The target is a coiled coil domain-containing protein from Marinobacter.

Target sequence: MSLKESLQHKLETQTDHWSKQVESLRAQAEEKMAKAKDEQSEAEVQREFSEKIQAVEAQIDTAKDKLNEVKDSSADQLDSLKQRIDDWLPGKN

Starting nanobody (VHH), numbered sequentially along the chain: QVQLVESGGGLVQVGGSLRLSCVVSGSIFRFYSVGWYRQAPGKRREMVADISPDGSTNYAGSVKGRFTISRDNAKKTSYLQMNNVKPEDTGVYYCRLGSALGYWGQGTQVTVSS

Every structure and binding effect described here is a computational prediction, not a measurement.

## Candidate 1: S99D and Y103H

Both substitutions fall in the binder's CDR3 loop. The starting design cannot be placed reliably on the target, so what Ser99 and Tyr103 touch is unknown. The candidate is predicted to bind more weakly. It has no dependable pose either, and the start remains the incumbent, the best design so far.

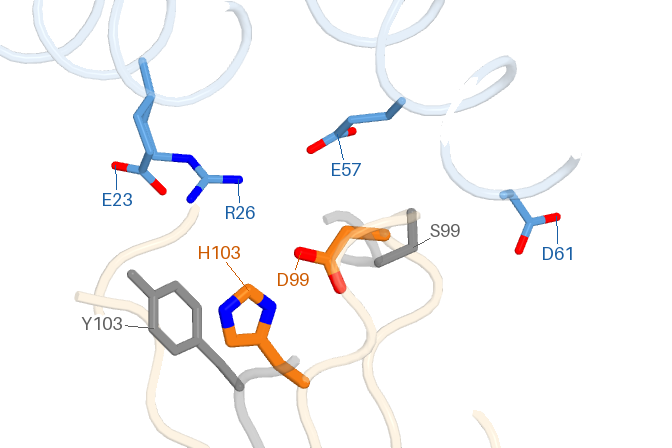
S99D and Y103H, with old side chains in gray, new ones in orange, and target Glu23, Arg26, Glu57 and Asp61 in blue. Each close-up shows one of several predicted models, with close polar atoms joined by dashes; some don't hold up in repeat predictions, and the text doesn't count them.

## Candidate 2: Y32D and A100F

The binder's Tyr32 in CDR1 becomes acidic and Ala100 in CDR3 aromatic; neither has known contacts. The calculation disfavors the pair, without showing which substitution is responsible.

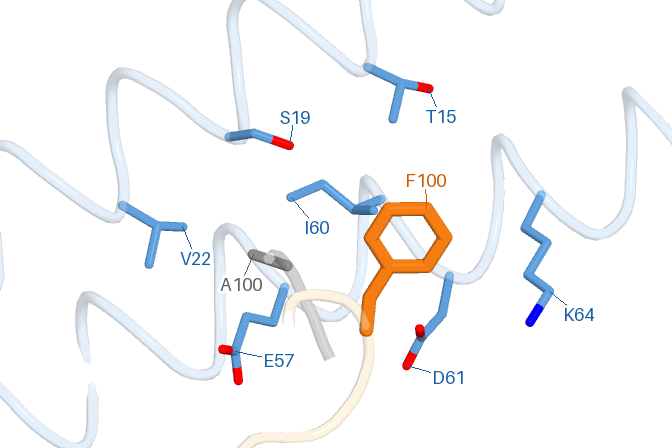
A100F with target residues including Glu57, Ile60 and Lys64.

## Candidate 3: F31L

Leucine replaces CDR1's Phe31, whose partners are unresolved. The predicted effect is negative. Both side chains are hydrophobic, so the ring's size or shape may matter.

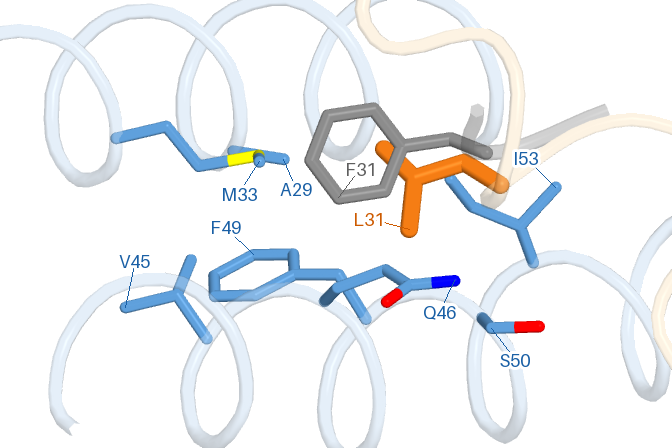
F31L with target residues including Met33, Val45 and Phe49.

## Candidate 4: I28H and L101S

Two aliphatic residues with unknown contacts, Ile28 in CDR1 and Leu101 in CDR3, turn polar. This is predicted to destabilize the complex. Lost hydrophobic surface is a possible cause, though no reliable structure confirms it.

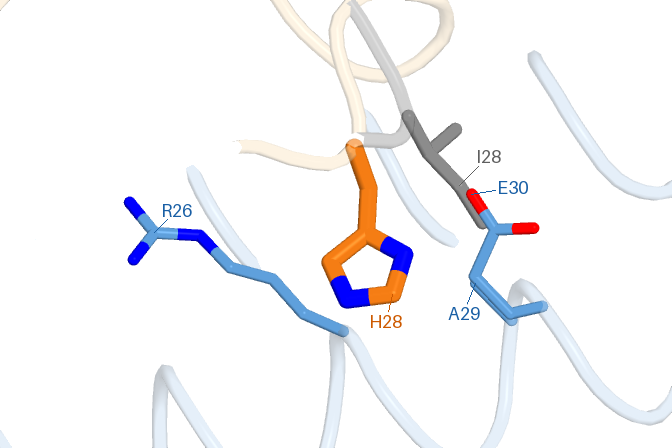
I28H with target Arg26, Ala29 and Glu30.

## Candidate 5: R96D

This substitution reverses the charge of Arg96 at the base of CDR3, again without known partners. Predicted binding weakens, and there are no contacts to explain why.

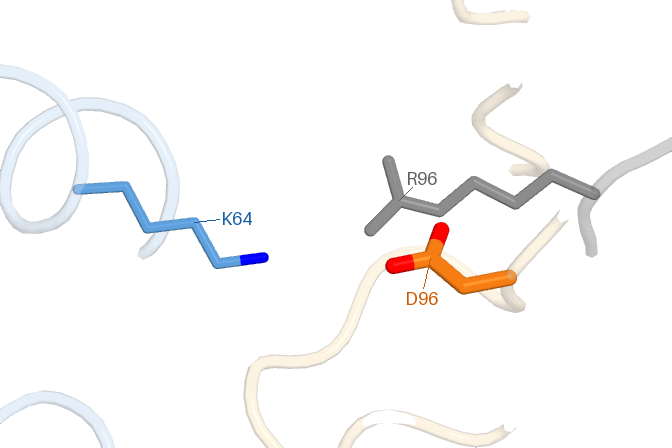
R96D with target Lys64.

## Candidate 6: S56R and G98S

Ser56 in CDR2 gains a positive charge and Gly98 in CDR3 a small side chain; neither has assigned contacts. The predicted effect is about neutral. The pose stays uncertain, and the start is still the incumbent.

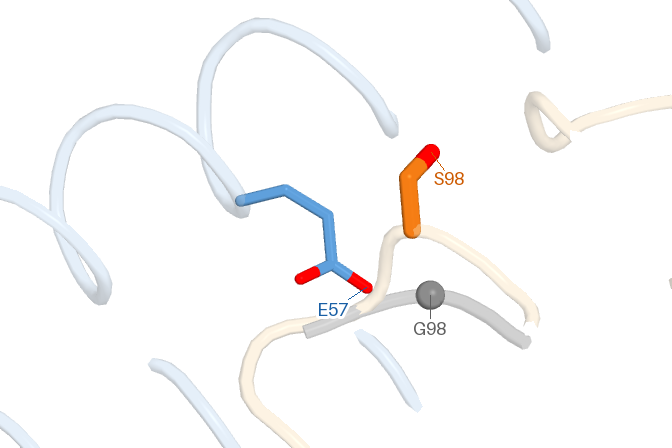
G98S with target Glu57.

## Candidate 7: Y32M

Flexible methionine replaces the binder's Tyr32, whose contacts remain unknown. The candidate is predicted to bind more tightly and becomes the incumbent.

A pose now emerges, with Met32 lying against target Arg26. Methionine may fit along arginine's hydrocarbon stem better than a rigid ring or the short aspartate of candidate 2.

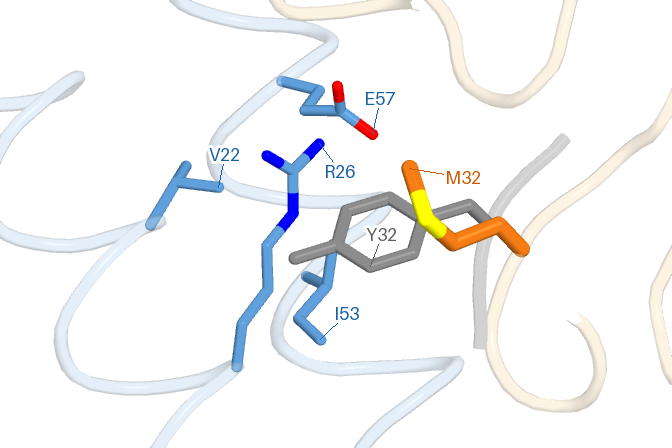
Y32M with target Val22, Arg26, Ile53 and Glu57.

## Candidate 8: I28R and S99R

Arginine replaces both binder Ile28, which rests against target Arg26 and Glu30, and binder Ser99, which hydrogen-bonds to target Glu57 through backbone and side chain. The pair is strongly disfavored by the calculation.

The pose is lost. Despite the acidic partners nearby, arginine may be too long to reproduce these close contacts.

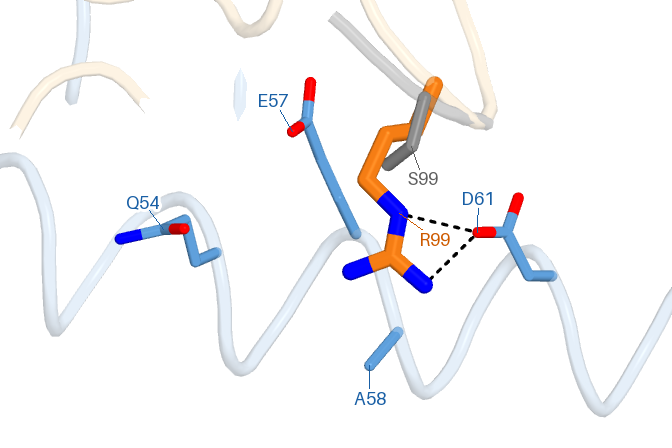
S99R with target Gln54, Glu57, Ala58 and Asp61.

## Candidate 9: I28G and F31Y

Binder Ile28 loses the side chain that meets target Arg26 and Glu30. Binder Phe31, which gains a hydroxyl, sits among target Ala29, Met33, Val45, Gln46 and Phe49, its backbone hydrogen-bonded to Ser50. Binding is predicted to be much weaker.

No reliable pose remains. Glycine probably sacrifices packing, and the hydroxyl may suit a largely nonpolar patch poorly, but the effects cannot be separated.

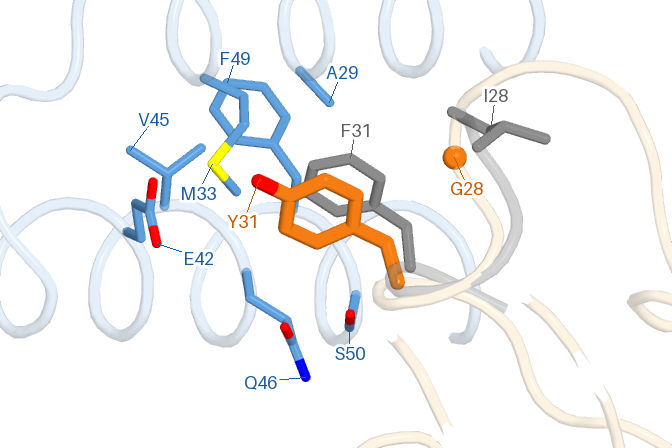
F31Y and I28G laid onto the earlier design's pose, with target residues including Met33, Val45 and Phe49.

## Candidate 10: I28L and R30V

Binder Ile28, against target Arg26 and Glu30, becomes its isomer leucine. Binder Arg30, which touches target Met33 and hydrogen-bonds to Gln46, becomes valine. The calculation strongly favors the pair, and both join Y32M in the incumbent.

Leu28 keeps the same partners. Val30 lies against target Gln46 and bonds to it through the binder backbone, while binder Phe31 loses its bond to target Ser50. CDR1 may seat more snugly overall, though neither substitution can take sole credit.

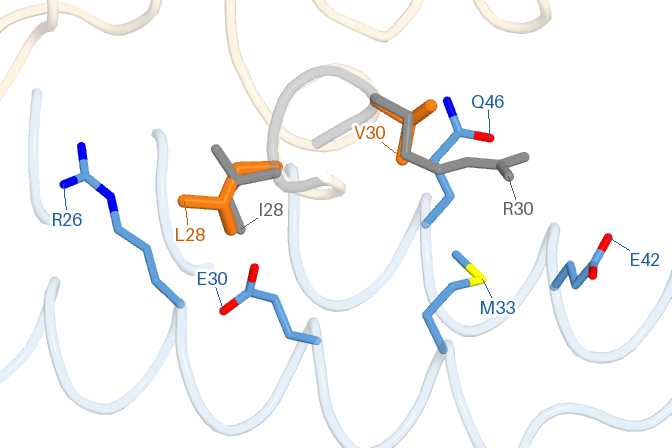
R30V and I28L with target Arg26, Glu30, Met33, Glu42 and Gln46.

## Candidate 11: P53K and G102L

Pro53 in CDR2 contacts target Ser50, and Gly102 in CDR3 grazes target Glu57. Both receive longer side chains. The predicted effect is strongly negative.

The binder can no longer be placed with confidence, perhaps because the added bulk crowds the interface or reshapes a loop.

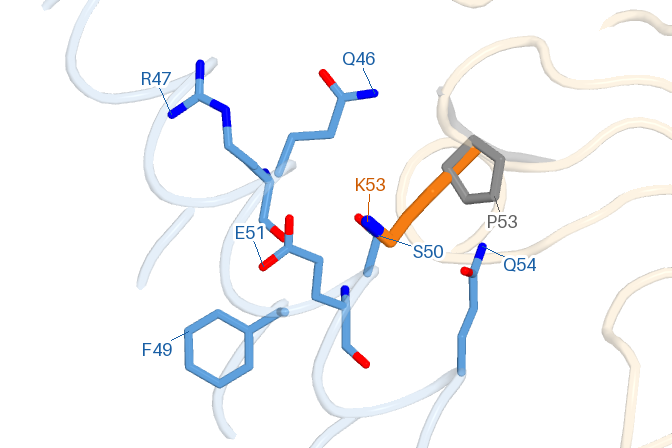
P53K laid onto the earlier design's pose, with target residues including Arg47, Ser50 and Glu51.

## Candidate 12: L101Y and Y103Q

Tyrosine replaces binder Leu101, which nestles against target Ser19, Val22 and Ile60 while its backbone bonds to Arg26 and Glu57. Glutamine replaces binder Tyr103, a hydrogen-bond partner of target Arg26. The pair is predicted to destabilize the complex greatly.

No clear pose survives. A ring may not fit leucine's site, or glutamine may fail to replace tyrosine's contact.

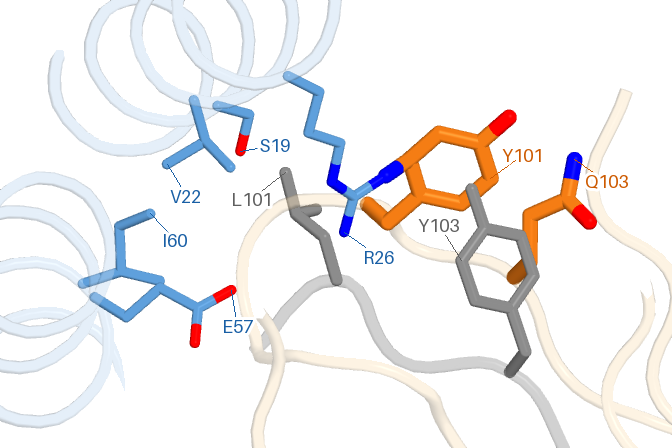
L101Y and Y103Q with target Ser19, Val22, Arg26, Glu57 and Ile60.

## Candidate 13: P53T and G102A

Binder Pro53, against target Ser50, becomes threonine, and binder Gly102, just brushing target Glu57, becomes alanine. The predicted effect is positive, and both substitutions are carried forward.

Thr53 still meets Ser50, and Ala102 has no consistent partner, so the contacts do not explain the gain. Compact residues may support the loops where the longer ones of candidate 11 do not.

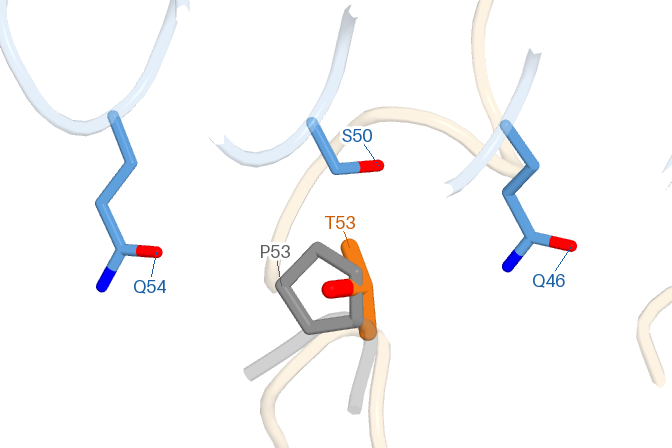
P53T with target Gln46, Ser50 and Gln54.

## Candidate 14: L28W and S99F

Aromatics replace binder Leu28, which leans on target Arg26 and Glu30, and binder Ser99, which hydrogen-bonds to target Glu57. The candidate is predicted to bind far more weakly.

Yet contacts abound. Trp28 lies against target Arg26 and hydrogen-bonds to its backbone and to Glu30. Phe99 keeps the backbone bond and touches target Glu57, Ala58 and Asp61, while binder Leu101 reaches target Ile60. Serine's side-chain bond is gone, however, and covering acidic residues with a nonpolar ring may cost more than the packing returns.

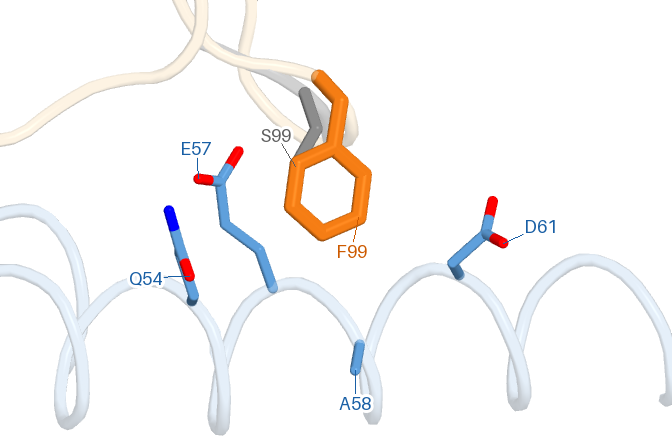
S99F with target Gln54, Glu57, Ala58 and Asp61.

## Candidate 15: F31L

Leucine again replaces binder Phe31, now seen against target Ala29, Met33, Val45, Gln46 and Phe49. The calculation disfavors it.

Leu31 retains only Gln46. Binder Ser27 trades its bond to target Glu30 for contact with Met33, and binder Thr53 leaves target Ser50. Leucine appears too small to span the patch, consistent with candidate 3.

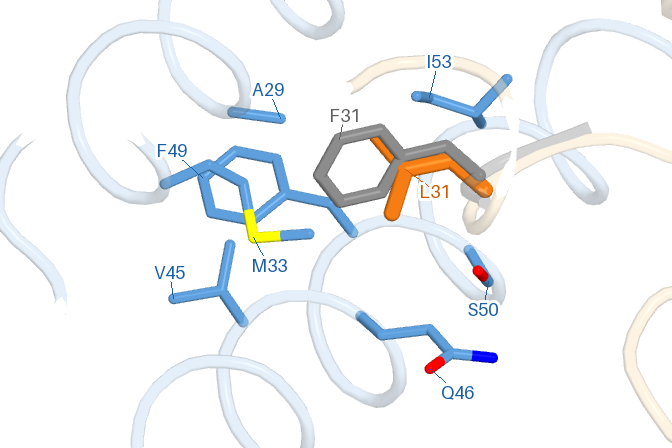
F31L with target residues including Ala29, Met33, Gln46 and Phe49.

## Candidate 16: S27T and Y103G

Ser27 in CDR1, hydrogen-bonded to target Glu30, gains a methyl group. Binder Tyr103, now only skimming target Arg26, loses its side chain. The predicted effect is strongly negative.

The pose becomes unreliable. Threonine's branch may disturb the bond, or tyrosine may support CDR3 more than its light contact suggests.

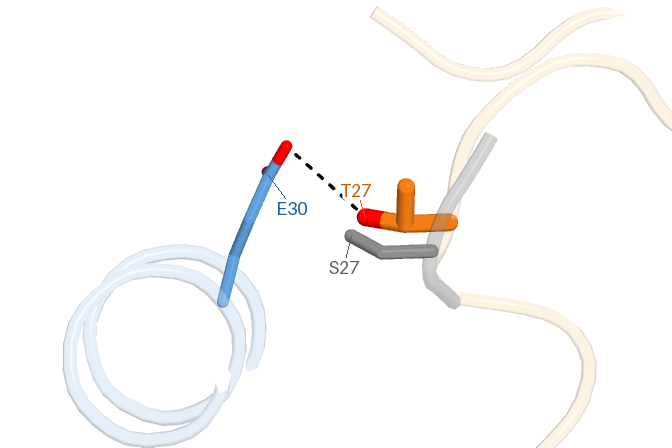
S27T with target Glu30.

## Candidate 17: L101F and Y103V

Phenylalanine replaces binder Leu101, which touches target Ser19 and Val22 and makes backbone bonds to Arg26 and Glu57. Valine replaces binder Tyr103, at the edge of target Arg26. Much weaker binding is predicted.

There is no trustworthy pose. As in candidate 12, either a ring at binder position 101 or the loss of Tyr103 could be responsible.

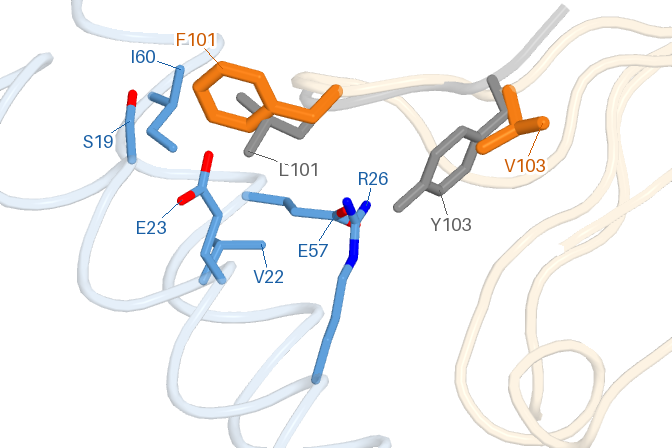
L101F and Y103V with target residues including Ser19, Val22 and Arg26.

## What the predictions favor

The best design overall is candidate 13: QVQLVESGGGLVQVGGSLRLSCVVSGSLFVFMSVGWYRQAPGKRREMVADISTDGSTNYAGSVKGRFTISRDNAKKTSYLQMNNVKPEDTGVYYCRLGSALAYWGQGTQVTVSS

It carries I28L, R30V, Y32M, P53T and G102A, and is predicted to bind much more tightly than the start, with moderate confidence in the modelled interface.

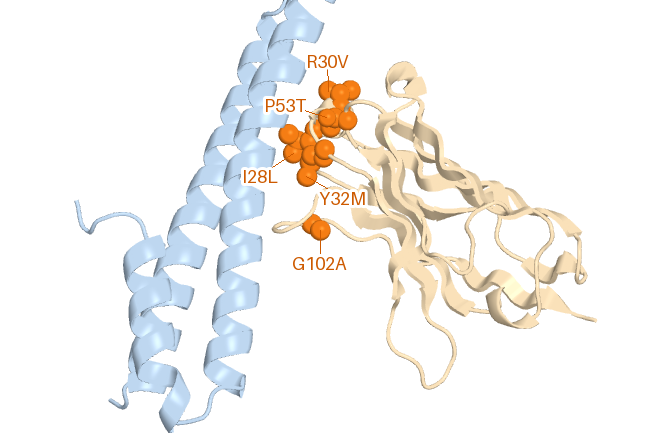
The final complex, with the target in pale blue, the binder in pale orange and side chains that differ from the start as orange spheres.

CDR1 and CDR3 carry most of the interface with the target's helices. In CDR1, the clearest preferences are phenylalanine at 31, spanning the patch around target Met33, Val45 and Phe49, and methionine at 32, against target Arg26. Aliphatic Leu28 and Val30 are favored together, while Ser27 offers a hydroxyl to target Glu30.

In CDR3, the predictions favor small, polar Ser99 at target Glu57, compact Ala100 against target Ile60, and aliphatic Leu101 against target Ser19 and Val22. This stretch of backbone bonds to target Arg26, Glu57 and Lys64. Keeping binder Tyr103 and modest side chains at 53 and 102 also looks best, though all these preferences rest on paired substitutions.

The calculations argue against shrinking Phe31, reversing the charge of Arg96, or placing arginine at 28 or 99 and aromatic rings at 28 or 99 through 101. They favor close-fitting side chains and preserved hydrogen bonds to target Glu57 over added bulk.